The target is an acylphosphatase from Roseobacteraceae, a small enzyme that hydrolyses acyl phosphates. The site spans two helices and a neighbouring strand, with exposed hydrophobic side chains among charged ones.

Target sequence: MKARVTGRVQGVAFRAWTRSRADRLGLSGWVCNEDNGSVSALFDGQKGAVLAMIDELWEGPGAASVLDVQTEMVPHDDALSGFYIRY

Starting antibody Fv: VH: QVQLLQSGAELVRPGSSVKISCKASGYTFTRFYMHWVKQRPGQGLEWIGQISALNGDTHYNGNFRDKATLTADKSSSTAYMHLSSLTSEDSAVYFCARSRPGAGILNYWGQGTLVTVSA VL: DIQMTQSPASLSVSVGETVTITCRASENIDNRLIWYQQKQGKSPQLLVYAGSVLRDGVPSRFSGSGSGTQYSLKINSLQSEDFGSYYCQHGYNNLITFGAGTKLEIK

Structure prediction before any mutation:
Amino acid sequence: MKARVTGRVQGVAFRAWTRSRADRLGLSGWVCNEDNGSVSALFDGQKGAVLAMIDELWEGPGAASVLDVQTEMVPHDDALSGFYIRY
Amino acid sequence: QVQLLQSGAELVRPGSSVKISCKASGYTFTRFYMHWVKQRPGQGLEWIGQISALNGDTHYNGNFRDKATLTADKSSSTAYMHLSSLTSEDSAVYFCARSRPGAGILNYWGQGTLVTVSA
Amino acid sequence: DIQMTQSPASLSVSVGETVTITCRASENIDNRLIWYQQKQGKSPQLLVYAGSVLRDGVPSRFSGSGSGTQYSLKINSLQSEDFGSYYCQHGYNNLITFGAGTKLEIK
């Protein structure tokens, strides 16, 4: 599942926080800052873990102020391994 | 600090109705869903339904569609459940609990409201 | 509709013992499985979500496991405060089903 998070979400350790939570949930994928100030991510794994991750994005890390989380289902990608920050 | 504070115990007669409240504090009410759960004495948990605090959309367990009506008031950060046509089967503790829209994780619960239906 | 079969219905055990409670879904629920603890006279409290992830503050003697249709909650070295009822849950935000519960009593 792809997600785009808007609000005050860059410069607040959002990507590091996302990686930490995704690792606890056993998810593969990536998280990335976008030029327009949003954060984008891909989460791949068990549906219960993906849904829980999306719910956590609405909260974000303590310094973040999340306005919206937009999601899009995408096909499973067996080539994904681990969760990492993409630049 | 997240808190869900429910209205007090109700003693009501068969055939009447009751409306119980769940006042939310410590978070942005409109960003979460409110759920209601029934527990009869000595029995397990039974999901009644949920309401979006943002737009008022509801979903019900089919067993409760003709029994329960869920509403929410954004200005007071309060969710309500109206129970109609009460019988002894409706005597229970009723909990409110909140979730985000995804996984249905009920991470904070109210203290419960005892409803006793007695002749 | 997905049915949740939780077992055992009750256990009588002593402090220090290890307990396993199981929850079986009628179809693959893909780790959409949550565990709650309810102490006598109290509201339920979240223990485990996504099948195996502990809520912050839950003691490490609790662990969740499983996949597909079969899930378990394990309590190692049971403490006196662990007695009460335990419920599994599956679902989405708009459709929730609880297991029938497991009552954990002191022997």

All structures, and all verdicts on whether a change helps, hurts or leaves binding alone, are computed rather than measured. Antibody residues are marked HC (heavy chain) or LC (light chain) and numbered sequentially along each chain; unmarked residues are the target's.

The first variant is HC G104W/LC D56G. HC Gly104 grazes Asp55, while LC Asp56 forms a salt bridge with Arg24. The pair is predicted to bind far worse than the start, with no reliable pose. Crowding by the tryptophan or loss of the salt bridge could be responsible.

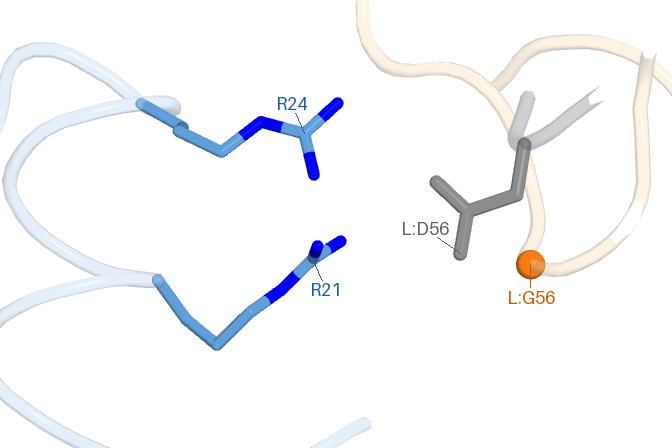
LC D56G beside Arg21 and Arg24, with the old side chain gray, the new one orange and target residues blue. The close-ups each come from a single predicted structure, whose polar contacts are dashed; some don't hold up in repeat predictions, and the text doesn't count them.

LC N31D alters a CDR-L1 amide that rests against Gln46 and hydrogen-bonds to it. Predicted binding is far worse, and the complex cannot be modelled with confidence. Aspartate lacks the amide's hydrogen-bond donor, but whether that matters is unclear.

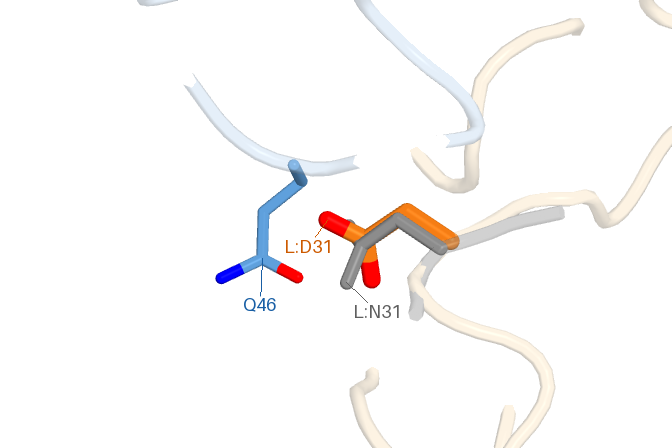
LC N31D beside Gln46.

In HC R100K/LC Y92W, the original CDR-H3 arginine lies against Asp55 and Trp58, and the CDR-L3 tyrosine against Lys47 and Leu51. This variant is predicted to bind far worse. No dependable pose emerges, and the effects of the two seemingly conservative changes cannot be separated.

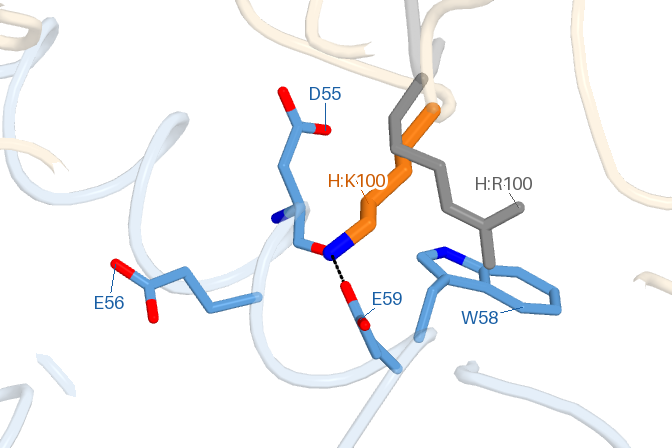
HC R100K with Asp55, Glu56, Trp58 and Glu59.

LC D56K reverses the charge of the CDR-L2 aspartate paired with Arg24. Binding is predicted to be much worse, and the antibody's placement becomes uncertain. Lysine probably meets repulsion from Arg21 and Arg24, and the lost salt bridge would also fit the earlier glycine result.

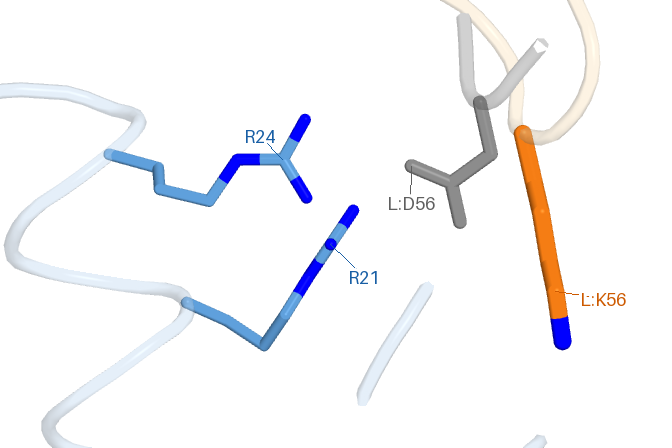
LC D56K near Arg21 and Arg24.

HC G102Y adds a side chain where CDR-H3 offers only a backbone hydrogen bond to Asp55. It is predicted to bind better and becomes the best design so far. The tyrosine keeps that bond, packs against Leu51 and Ile54, and hydrogen-bonds to Thr71. Covering this hydrophobic stretch of helix likely supplies the gain.

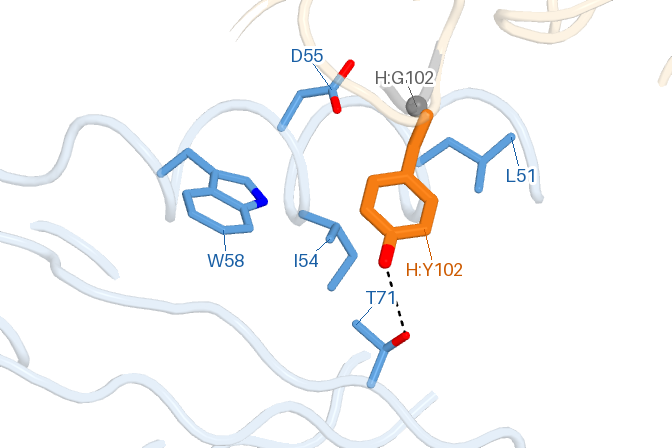
HC G102Y among Leu51, Ile54, Asp55, Trp58 and Thr71.

On that background, LC R32K replaces a CDR-L1 arginine lying along Lys47, Gly48 and Leu51. The variant is predicted to bind far worse and yields no trustworthy pose. Positive charge alone seems insufficient; arginine's reach or flat guanidinium group may matter.

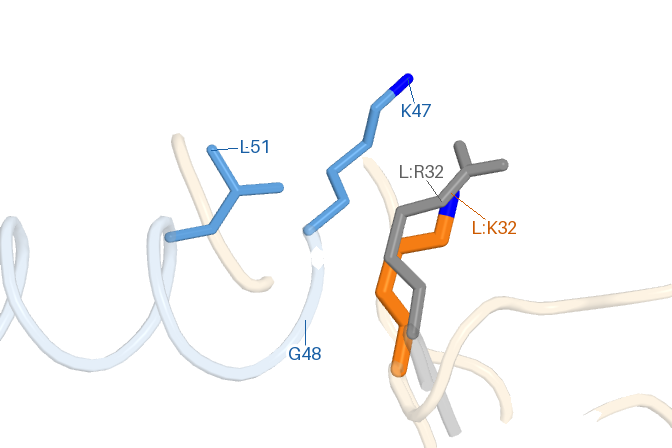
LC R32K with Lys47, Gly48 and Leu51.

HC R100G/LC D30E removes the arginine against Asp55 and Trp58, and lengthens a CDR-L1 aspartate that touches Gln46 and Lys47 and bonds to the backbone of Lys47 and Gly48. Together they are predicted to bind better, and both are carried forward. HC Gly100 only brushes Asp55, while HC Arg31 and HC Phe32 now meet Trp58. LC Glu30 retains the Lys47 packing and the Gly48 backbone bond, though LC Arg32 stops packing against Gly48 and Leu51. Glycine may make room for CDR-H1 at Trp58, but neither change is tested alone.

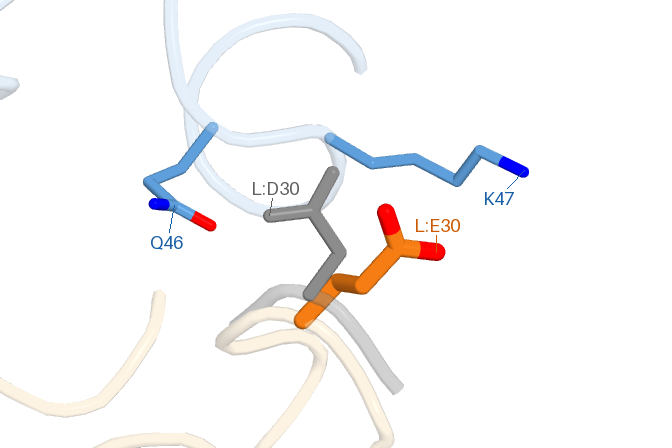
LC D30E beside Gln46 and Lys47.

LC N31D returns on this new background, where the asparagine touches Gln46 without a hydrogen bond. Predicted binding is about the same, and the change is not kept. Aspartate still touches Gln46. With no hydrogen bond to lose, the swap may cost less than it does in the starting design.

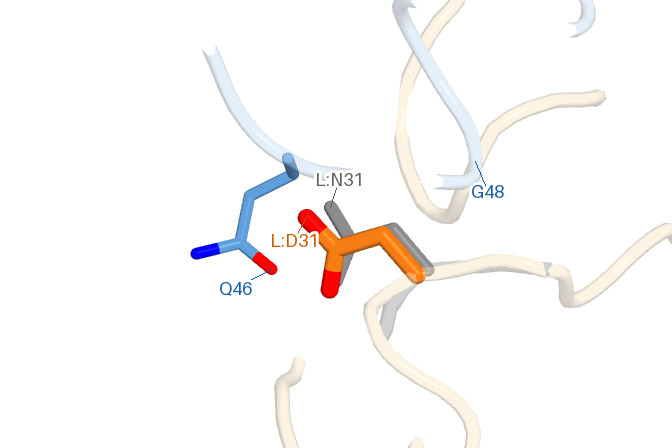
LC N31D with Gln46 and Gly48.

HC Y108H changes a CDR-H3 tyrosine in marginal contact with Glu59. It is predicted to bind about as well as the best design so far, which stays in place. Histidine makes no consistent target contact, suggesting a peripheral position.

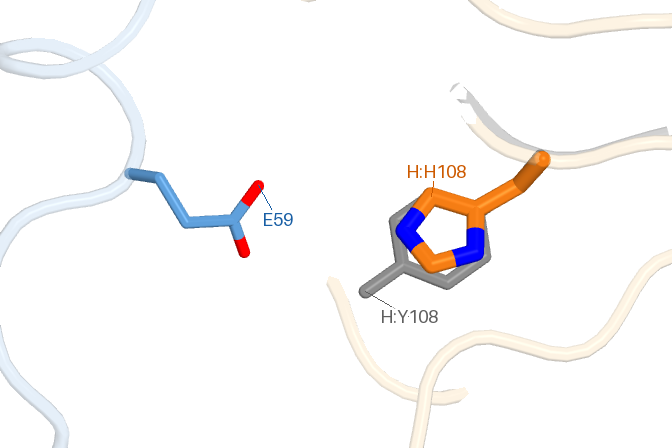
HC Y108H near Glu59.

HC A103R/LC Y49F involves both chains. HC Ala103 touches Leu51 and bonds to Asp55 through its backbone; LC Tyr49, in the framework, hydrogen-bonds to Arg21 and Glu56 and lies against Ala52 and Glu56. Predicted binding is far worse, with no credible pose. Arginine may not fit the alanine's space, and phenylalanine lacks the bonding hydroxyl, so either could contribute.

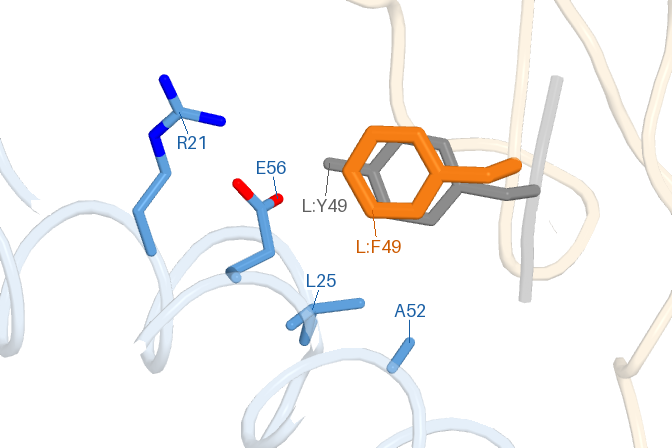
LC Y49F among Arg21, Leu25, Ala52 and Glu56.

HC R31N shortens a CDR-H1 residue that rests on Trp58 and hydrogen-bonds to the Leu67 backbone. This variant is predicted to bind better and is now the best design so far. Asparagine keeps the Trp58 contact and bonds to the Val66 backbone instead. A compact amide may hold the strand at less cost in flexibility, though the contacts alone do not explain the gain, since the starting arginine also bonds to Val66.

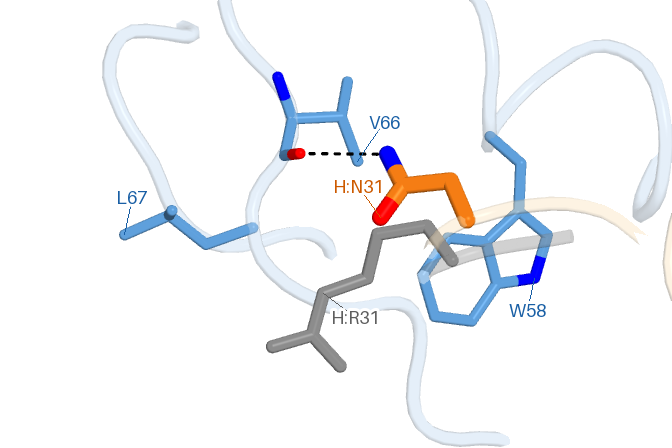
HC R31N with Trp58, Val66 and Leu67.

HC Y102F removes the hydroxyl that bonds to Thr71 from the ring covering Leu51 and Ile54. Predicted binding is essentially unchanged, and tyrosine stays. Phenylalanine preserves the packing and the backbone bond to Asp55, which suggests that the ring, rather than its hydroxyl, provides the advantage over glycine.

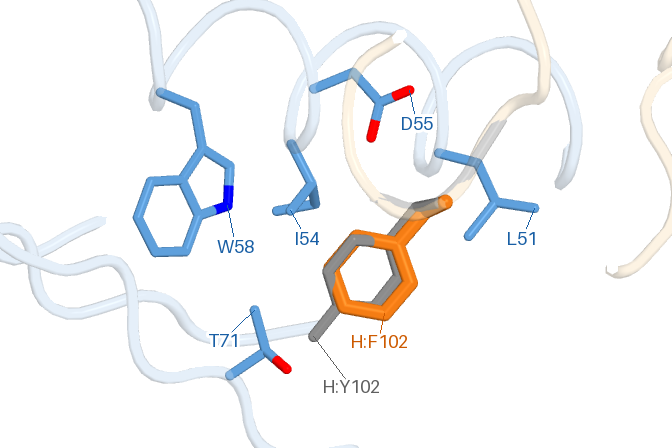
HC Y102F among Leu51, Ile54, Asp55, Trp58 and Thr71.

LC A50P alters a CDR-L2 alanine in light contact with Leu25, Gly48, Ala49 and Ala52. It is predicted to bind worse and is dropped. Proline presses on Gly48, but LC Glu30 loses its backbone bond there and LC Tyr49 leaves Ala52. The rigid ring may disturb how its neighbours sit.

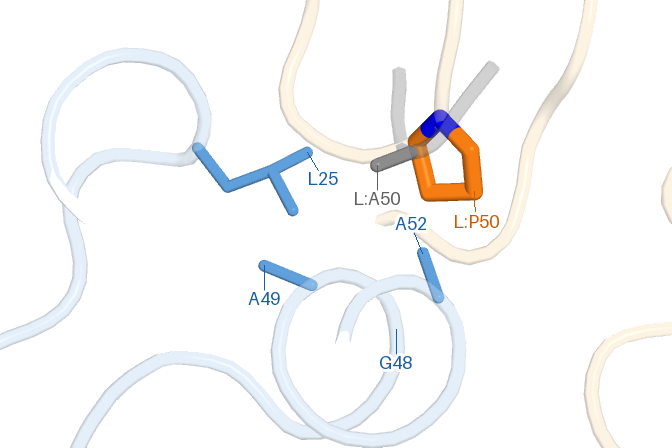
LC A50P with Leu25, Gly48, Ala49 and Ala52.

LC A50L puts a larger side chain at the same loosely touching position. The prediction is for similar binding, so alanine remains. Leucine contacts Gly48, Ala49 and Ala52, while LC Glu30 loses its hold on Lys47 and Gly48. The gains and losses plausibly cancel.

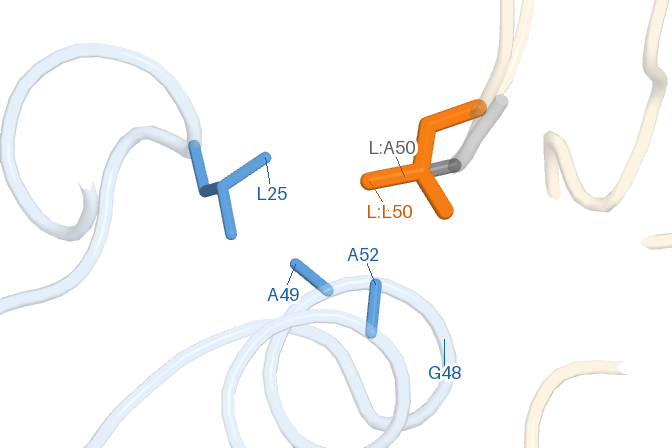
LC A50L with Leu25, Gly48, Ala49 and Ala52.

HC N31M/LC Y49N replaces the asparagine at Trp58 and Val66, along with the tyrosine that bonds to Arg21 and Glu56 and covers Leu25 and Ala52. The pair is predicted to bind far worse. Methionine touches Trp58 and Val66 without the backbone bond, and LC Asn49 only skims Leu25, Ala52 and Glu56. Lost hydrogen bonds and ring packing are likely causes, although each change's share is unknown.

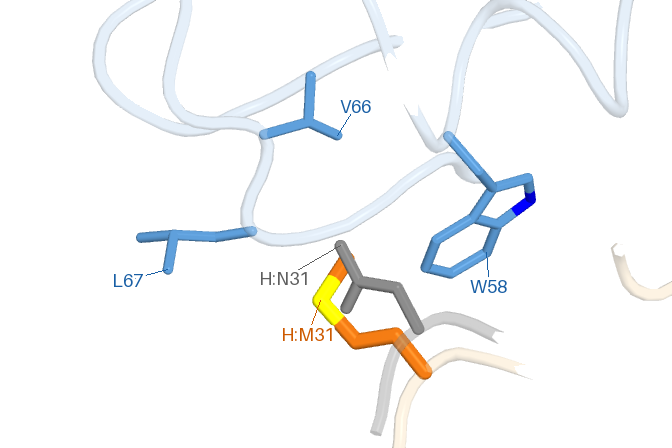
HC N31M with Trp58, Val66 and Leu67.

HC G100Y/P101G changes adjacent CDR-H3 residues, a glycine that grazes Asp55 and a proline lying on Trp58. Much worse binding is predicted. Tyrosine contacts Asp55, Trp58 and Glu59 and hydrogen-bonds to Glu59, but HC Gly101 no longer reaches Trp58, and HC Phe32 loses Trp58 and Glu59. The tyrosine may displace CDR-H1, or removing proline may loosen the loop.

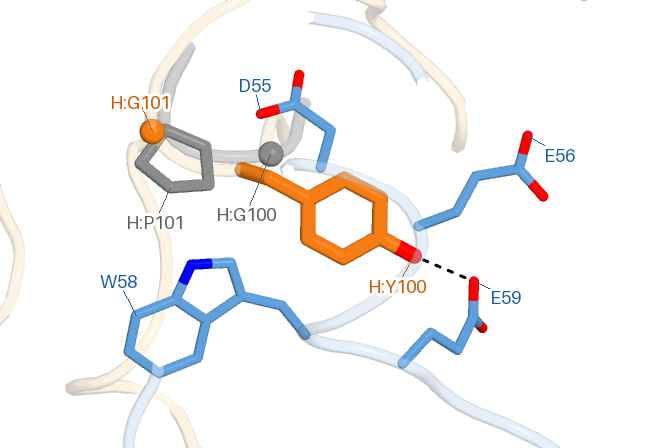
HC G100Y/P101G with Asp55, Glu56, Trp58 and Glu59.

HC P101F exchanges only the proline on Trp58. It is predicted to bind about equally well and is not adopted. Phenylalanine also lies against Trp58 and adds a backbone bond to Asp55, so proline's rigidity appears dispensable when the packing is preserved.

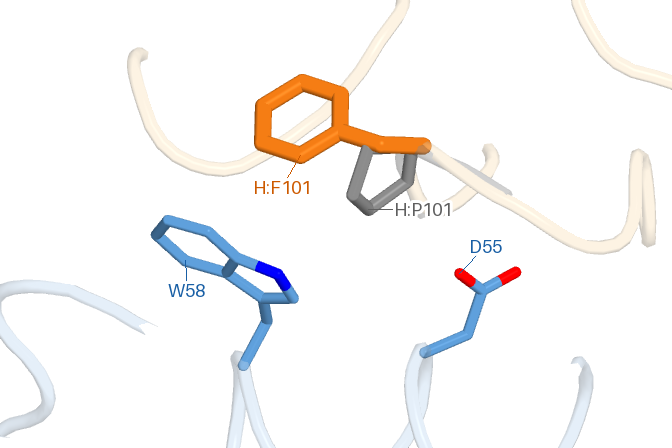
HC P101F beside Asp55 and Trp58.

The best design overall carries HC R31N/R100G/G102Y and LC D30E. It is predicted to bind far better than the start, with moderate confidence in the modelled interface.

Final sequence: VH: QVQLLQSGAELVRPGSSVKISCKASGYTFTNFYMHWVKQRPGQGLEWIGQISALNGDTHYNGNFRDKATLTADKSSSTAYMHLSSLTSEDSAVYFCARSGPYAGILNYWGQGTLVTVSA VL: DIQMTQSPASLSVSVGETVTITCRASENIENRLIWYQQKQGKSPQLLVYAGSVLRDGVPSRFSGSGSGTQYSLKINSLQSEDFGSYYCQHGYNNLITFGAGTKLEIK

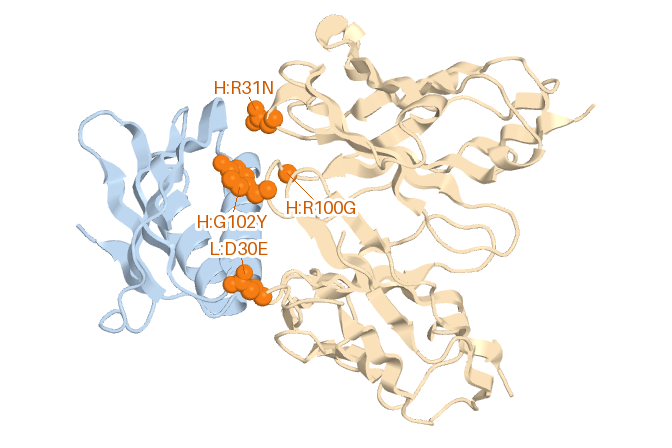
The final complex, with the target pale blue, the antibody pale orange and side chains that differ from the start as orange spheres.

For this target, the predictions favor covering the hydrophobic helix face. That means an aromatic ring at HC 102 over Leu51 and Ile54, and HC Phe32 plus proline or phenylalanine at HC 101 against Trp58. Asparagine is favored at HC 31, where it reaches the Val66 backbone. HC Gly100 and LC Glu30 are supported only as a pair.

Around that core, the models favor matched polar groups: LC Asp56 facing Arg21 and Arg24, LC Tyr49 bonding to Arg21 and Glu56, HC Arg98 paired with Glu59, and the backbone of HC 102 and HC 103 bonded to Asp55. They disfavor lysine at LC 32 or LC 56, proline at LC 50 and, on the starting background, aspartate at LC 31. Replacing LC Tyr49 or LC Tyr92, or adding bulk at HC 100, HC 103 or HC 104, also looks risky, though that evidence comes only from combined changes. New contacts that come at the expense of existing ones cannot be counted on to improve predicted binding.